Tuning a minibinder against a cyanobacterial anti-sigma factor

The surface this binder covers is mostly helical, with greasy patches set among acidic side chains and loops at the edges. It belongs to a putative anti-sigma regulatory factor, a serine/threonine protein kinase from Cyanobacteriota. Every structure and binding outcome here is a computational prediction, not a measurement.

The target sequence: MKNKIYLKVNTDLTASSQVLFWFDQMNQPPIPNKEVWWQCQTLLMEGFTNIVEHAHKNLPIETPIEIEAVRVNKYIEIRIWSQGEPFDLEQQLRQISEFDENEQERGRGLKIMSAIADKLSYEPTEDNRYCLFISKYY

The starting binder, 83 residues long: MKFLESLEELSDEDSALYERLRKYFERRPRRRLEFLEDRQRRSGKLSEEEIRRMVEEEYPFFSSMFEIQVFITLNLVRRRRRA

The predicted pose of the binder on its target:
Amino acid sequence: MKNKIYLKVNTDLTASSQVLFWFDQMNQPPIPNKEVWWQCQTLLMEGFTNIVEHAHKNLPIETPIEIEAVRVNKYIEIRIWSQGEPFDLEQQLRQISEFDENEQERGRGLKIMSAIADKLSYEPTEDNRYCLFISKYY
Amino acid sequence: MKFLESLEELSDEDSALYERLRKYFERRPRRRLEFLEDRQRRSGKLSEEEIRRMVEEEYPFFSSMFEIQVFITLNLVRRRRRA
Repeated sequence: MKNKIYLKVNTDLTASSQVLFWFDQMNQPPIPNKEVWWQCQTLLMEGFTNIVEHAHKNLPIETPIEIEAVRVNKYIEIRIWSQGEPFDLEQQLRQISEFDENEQERGRGLKIMSAIADKLSYEPTEDNRYCLFISKYY
Repeated sequence: MKFLESLEELSDEDSALYERLRKYFERRPRRRLEFLEDRQRRSGKLSEEEIRRMVEEEYPFFSSMFEIQVFITLNLVRRRRRA
């Protein structure tokens, strides 16, 4: 069993299945509640795709994204380091509504993340990157 | 994937909600594939045929993630309405 795993990929949506396959290592031993495991997978993928599609929208495809997953006690923690411009996570989340068919697609993913994550933050790091931090109790 | 089993157990009301949520998220797989296609085209590393093949290979993955998102959202809404 691995309790801490690390991956570095290009800012490229073709890496998405590789990222998810890599993350499956955290499900050993299996998370008891499969819906909670699916929520962890969703959190990872929404975080990753948000960085690729928005934070890195205008950056070269070779721009690295570093991902760390940690399974500690009853939590899974995910950290994703990115290069792009900061986005205002709190402002985006203030636009949460139940079903607004005119809502932008980015907001729909952020609503999912906000609703299922136990902790969610997006903070600068010392090296001029940003870290998207996600934790989920299982 | 277990969400098909969940769909078979849905009431008429929850089935209608499920379909509304499918419609709410329905553009996500296509938009992501369009983004992927555009990004690969801009990189100049792959031919148009290679990009088309890549899109075909990636579609099942993004479609599956979309279905999981719909299911998770259904359960969140169902829990709020029952609270």

The binder's second helix runs past target L13, E46 and E53, reaching F99 at one end and the loop around H56 at the other. Its third helix lies across target T14, M45, W38 and I116. Each candidate adds a set of mutations to the running best, which begins as this starting binder.

1. Is a candidate with F61I, F62D and I72Q predicted to bind more or less avidly than the running best? Far less avidly, with no reliable placement on the target. Binder F61 originally covers target S16, S17, L20 and M45, F62 touches L13 and S16, and I72 meets W38, Q39 and T42. Shrinking one nonpolar side chain and making the others polar plausibly strips away too much buried surface.

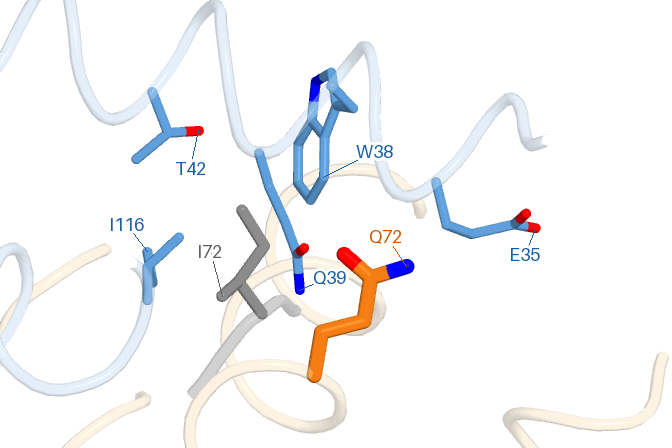
I72Q near target W38, Q39 and T42, with the old side chain gray, the new one orange and target residues blue. Throughout, dashed lines are the polar contacts of just the one model drawn; the text follows the consensus of the predictions, so the two can differ.

2. Do K2I, R28Y, S43N and I72M gain or lose predicted affinity? They lose a great deal, and the complex becomes uncertain. Binder K2 and S43 contribute little contact, but R28 forms salt bridges with target E46 and E105, which neutral tyrosine cannot replace. The longer methionine may also fit poorly beside target W38.

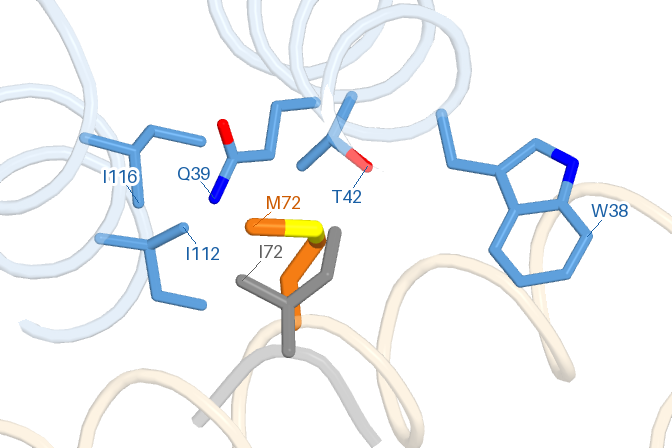
I72M beside target W38, Q39 and T42.

3. How do R32H, E58I and F61M alter the modelled interaction? They diminish it sharply, leaving no trustworthy binding geometry. Binder R32 pairs with target E46 and E53 and hydrogen-bonds to T49, a job for which histidine is short and mostly uncharged. The candidate also gives up the F61 ring and changes the contact with target T14, so the blame cannot be divided.

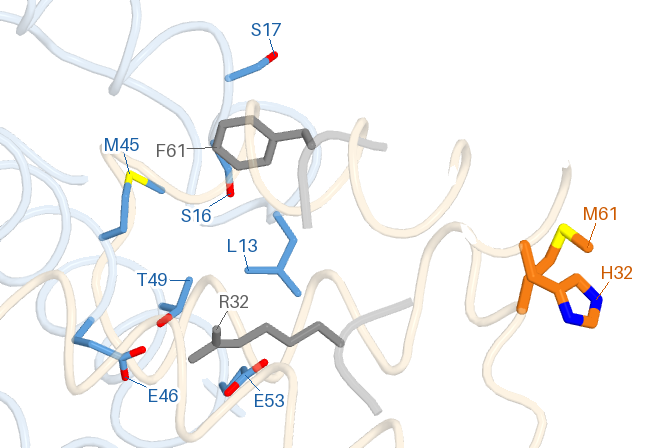
R32H and F61M, overlaid on the earlier pose, near target M45, E46, T49 and E53.

4. Would Y24E with Q69W be expected to bind weaker or stronger? Much weaker, with no settled docking. Binder Y24 rests against target F99 and R108 and hydrogen-bonds to E103, so glutamate removes a ring and brings like charges together. Tryptophan may also be too bulky for the spot where Q69 hydrogen-bonds to target E46.

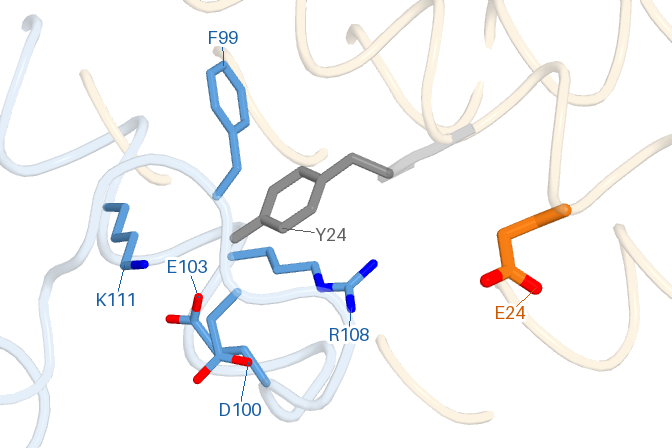
Y24E, overlaid on the earlier pose, near target F99, E103 and R108.

5. Do F25M, M54L and E58D weaken or strengthen predicted binding? They weaken it greatly, and the binder's position becomes doubtful. Binder F25 lies against target R108 and I112, while M54 and E58 both touch T14. These substitutions look mild, but losing a ring and shortening the reach toward T14 may add up.

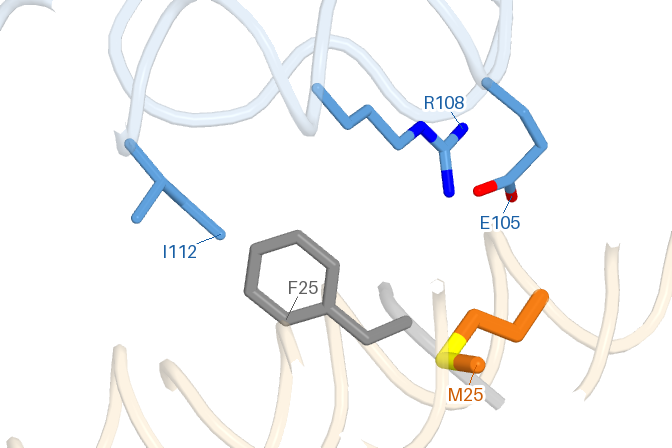
F25M, overlaid on the earlier pose, near target R108 and I112.

6. With K2A, R42H, S43F and E58R, is the binder predicted to hold on more or less avidly? Far less avidly, without a dependable pose. Binder K2 has no regular partner, R42 and S43 only graze target K57 and I61, and E58 touches T14. Such light contacts do not explain so large a drop.

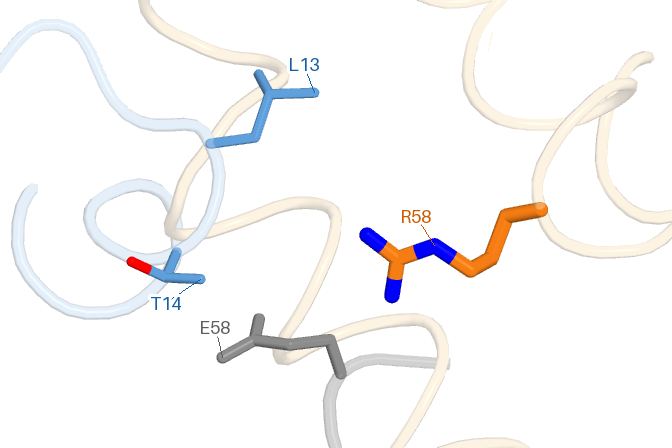
E58R, overlaid on the earlier pose, beside target L13 and T14.

7. Is computed affinity lost or gained with R42E, M54T, I68W and Q69Y? Much of it is lost, and no convincing complex emerges. Binder I68 only brushes target W38 and T42, and Q69 bonds to E46, so neighboring large rings here could crowd the target helix. The changes near target K57 and T14 may contribute too.

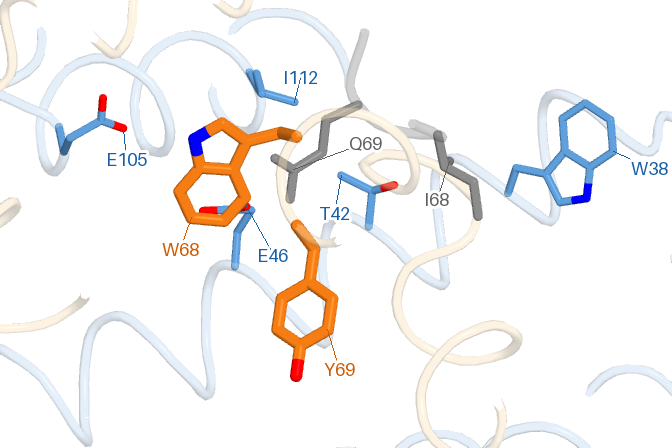
I68W and Q69Y, overlaid on the earlier pose, near target W38, T42 and E46.

8. What do L36Q and F62I do to the predicted interaction? They diminish it. Binder Q36 still touches target L13 and adds hydrogen bonds to D12 and the L13 backbone, but gives up leucine's contact with T14. Binder I62 no longer reaches L13 or S16, and nearby F61 loses target M45. The new hydrogen bonds apparently do not repay the lost packing.

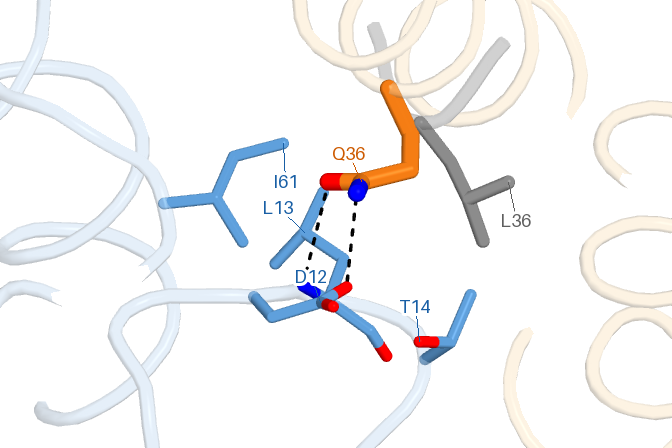
L36Q beside target D12, L13 and T14.

9. Should we expect weaker or stronger binding from R20F and R28K? Much weaker, and the model cannot place the binder with confidence. Binder R20 has no lasting target contact, which makes R28 the likelier cause. Lysine keeps the charge but may lack the reach and forked tip that arginine offers target E46. The added phenylalanine cannot be ruled out, though.

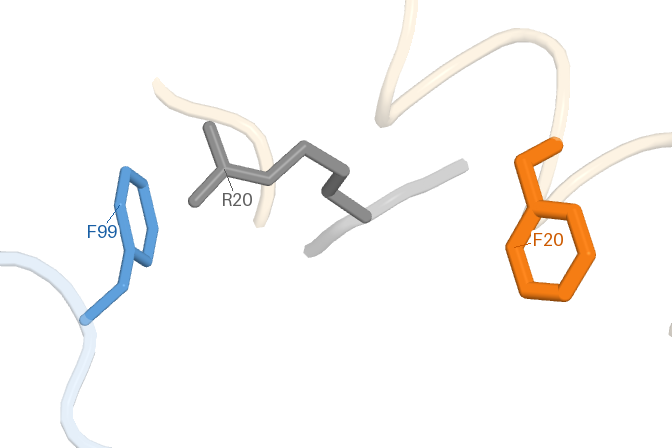
R20F, overlaid on the earlier pose, near target F99.

10. Do I72V and T73M weaken or strengthen binding in the model? They strengthen it, and this candidate becomes the running best. Binder V72 keeps target W38 and Q39 while trading T42 for I116. Where T73 only skimmed target I112, methionine reaches F99, I112 and I116. Filling this hydrophobic patch is a plausible source of the gain, though neither mutation is tested alone.

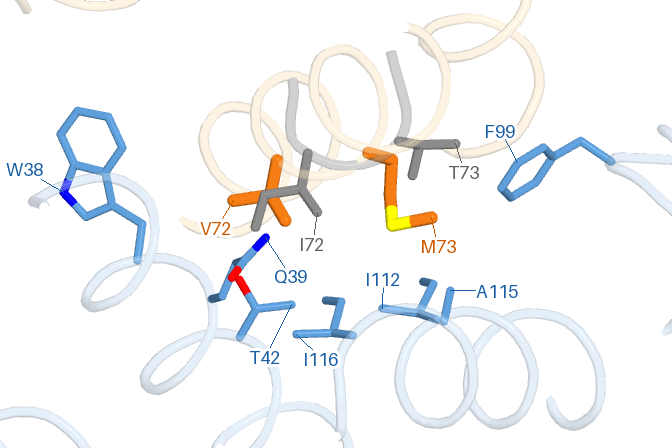
I72V and T73M among target W38, Q39, F99, I112 and I116.

11. Do R32K, Y59R, F71Y and L76I make for more or less avid predicted binding? More avid, so all four are carried forward. Binder K32 retains target T49 and the E53 salt bridge but lets go of E46 and L13. Binder I76 touches both A115 and I116, where leucine was reaching only A115. Y71 stays on target W38, and position 59 remains without a steady partner. Better nonpolar packing at 76 may outweigh the lost salt bridge.

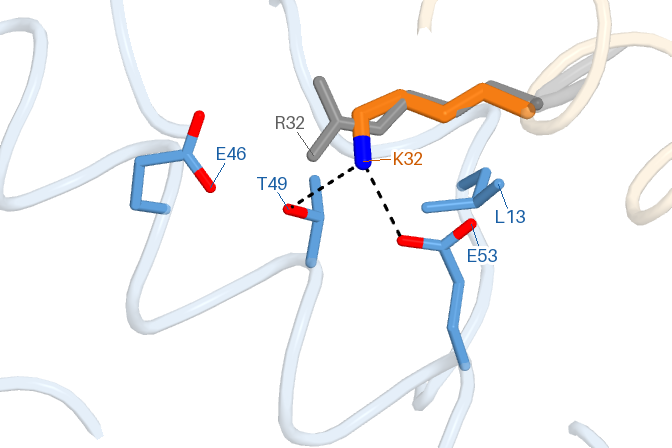
R32K near target L13, E46, T49 and E53.

12. Does a candidate with P29A, E58N and Y71F lose or gain computed affinity? It gains, and takes over as the running best. The restored binder F71 touches target E35 as well as W38, N58 keeps the T14 contact, and position 29 has no steady contact either way. Binder Y24 and K32 actually lose hydrogen bonds, so the contacts explain little. Replacing proline may steady the second helix, and removing an acid may suit this acidic surface.

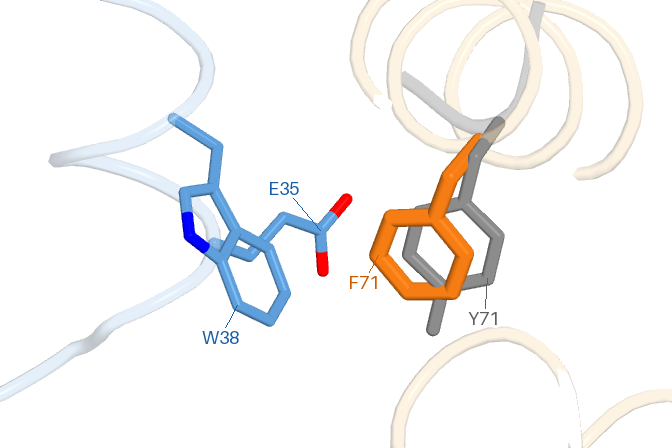
Y71F beside target E35 and W38.

13. How does the predicted interaction respond to L21Y, R28M, F35L and R39H? It is greatly diminished. Binder Y21 still meets target F99, but M28 forfeits the E46 salt bridge and L35 falls short of V52. Binder H39 keeps target I61 yet loses arginine's hydrogen bonds to the backbone of T11, H56 and L59. A new salt bridge from binder R31 to target E105 evidently cannot compensate.

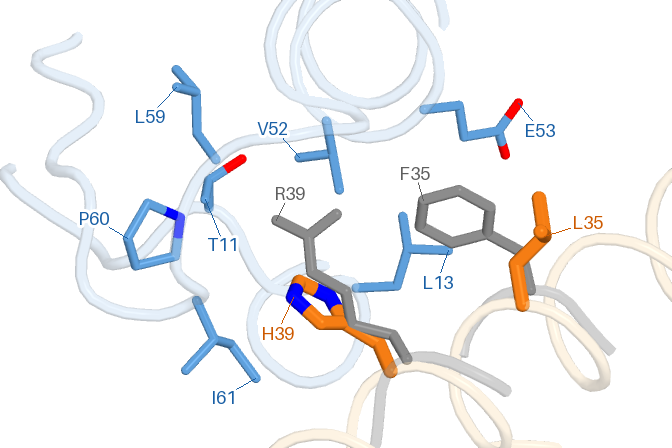
R39H and F35L near target T11, L13, V52, E53, L59 and I61.

14. Would F35I, I68A, M73S and I76V bind weaker or stronger in the prediction? Far weaker. Binder I35 misses target V52, A68 leaves W38, S73 keeps I112 but drops I116, and V76 hardly reaches A115 or I116. Binder R39 also loses its hold on target H56 and I61. Every replacement is smaller, which suggests an underfilled interface.

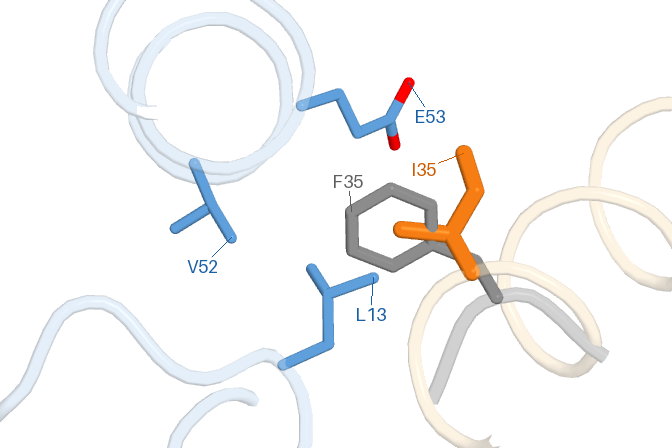
F35I beside target L13, V52 and E53.

15. Do R20A, Q69A and F71Y strengthen or weaken modelled binding? Neither: it holds about steady, and the running best stays. Binder position 20 has no regular contact, and Y71 meets target E35 and W38 just as phenylalanine does. Binder A69 loses the hydrogen bond to target E46, so that bond seems dispensable unless another mutation offsets it.

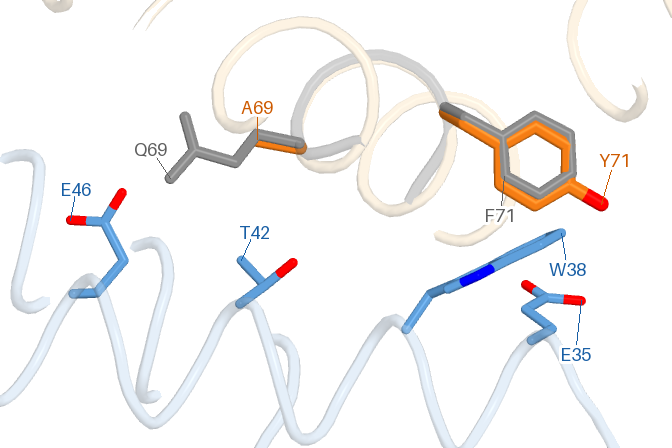
F71Y and Q69A near target E35, W38, T42 and E46.

16. Is binding expected to be more or less avid with L36P, F61Y and F71Y? Far less avid, with no credible docking. Proline probably disrupts the binder helix where L36 covers target L13 and T14, and Y61 brings a hydroxyl toward L20 and M45. F71Y is a less likely culprit, having been tolerated in candidates 11 and 15.

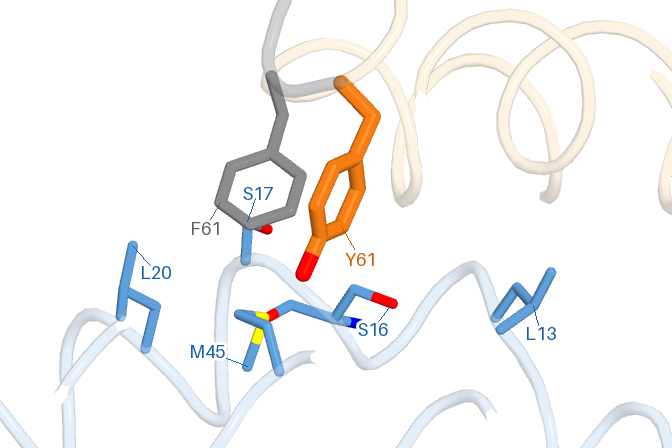
F61Y, overlaid on the earlier pose, near target S16, S17, L20 and M45.

17. Is predicted affinity gained or lost with L36F, F62L and I76E? It is lost, by a wide margin. Binder F36 keeps target T14 but not L13, L62 slips away from S16, and E76 sets a charge against nonpolar I116. Binder Q40 also loses its hydrogen bond to target D12, and F61 again loses M45 when its neighbor F62 is replaced.

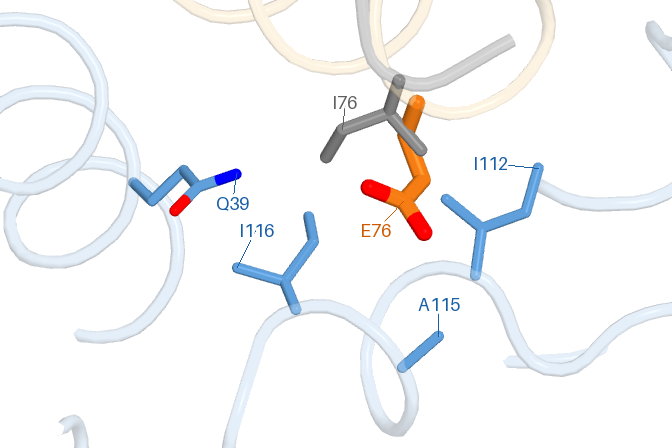
I76E near target Q39, I112, A115 and I116.

The best design overall is candidate 12, which carries P29A, R32K, E58N, Y59R, I72V, T73M and L76I. It is predicted to bind far better than the starting design, with a confidently modelled interface.

Its sequence: MKFLESLEELSDEDSALYERLRKYFERRARRKLEFLEDRQRRSGKLSEEEIRRMVEENRPFFSSMFEIQVFVMLNIVRRRRRA

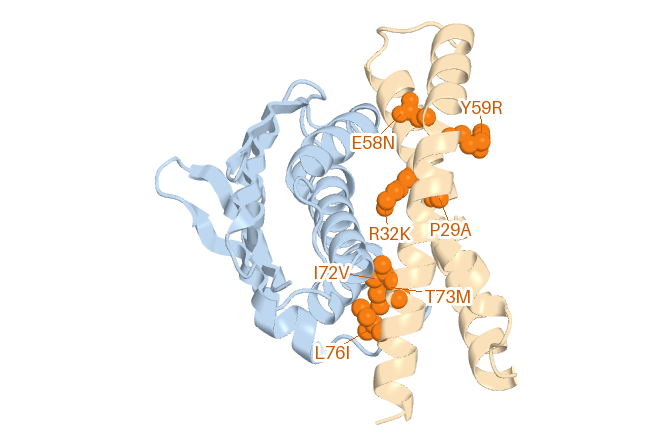
The final complex, with the target pale blue, the binder pale orange and side chains that differ from the start shown as orange spheres.

So what does this target want? Because the mutations come in groups, the preferences at individual positions are inferences. The predictions favor well-filled hydrophobic patches: binder F35 reaching target V52, L36 over L13 and T14, F61 against L20 and M45, and F62 beside it on S16. Farther along, they favor phenylalanine or tyrosine at binder 71 against target W38, with V72, M73 and I76 gathered around I116. The best design also keeps binder Y24 and F25 on target R108 and I112.

Among polar contacts, the predictions favor arginine at binder 28 for target E46, a long positive side chain at 32 for E53, and arginine at 39 for the backbone of the target's loops. Binder Q69 appears to matter less, since a candidate with alanine there holds level.

The predictions argue against trimming the phenylalanines at binder 35, 61 and 62, putting acids on nonpolar patches, adding large rings at 68 and 69, or placing proline in a contact helix. Nor do they favor trading snug packing for extra hydrogen bonds.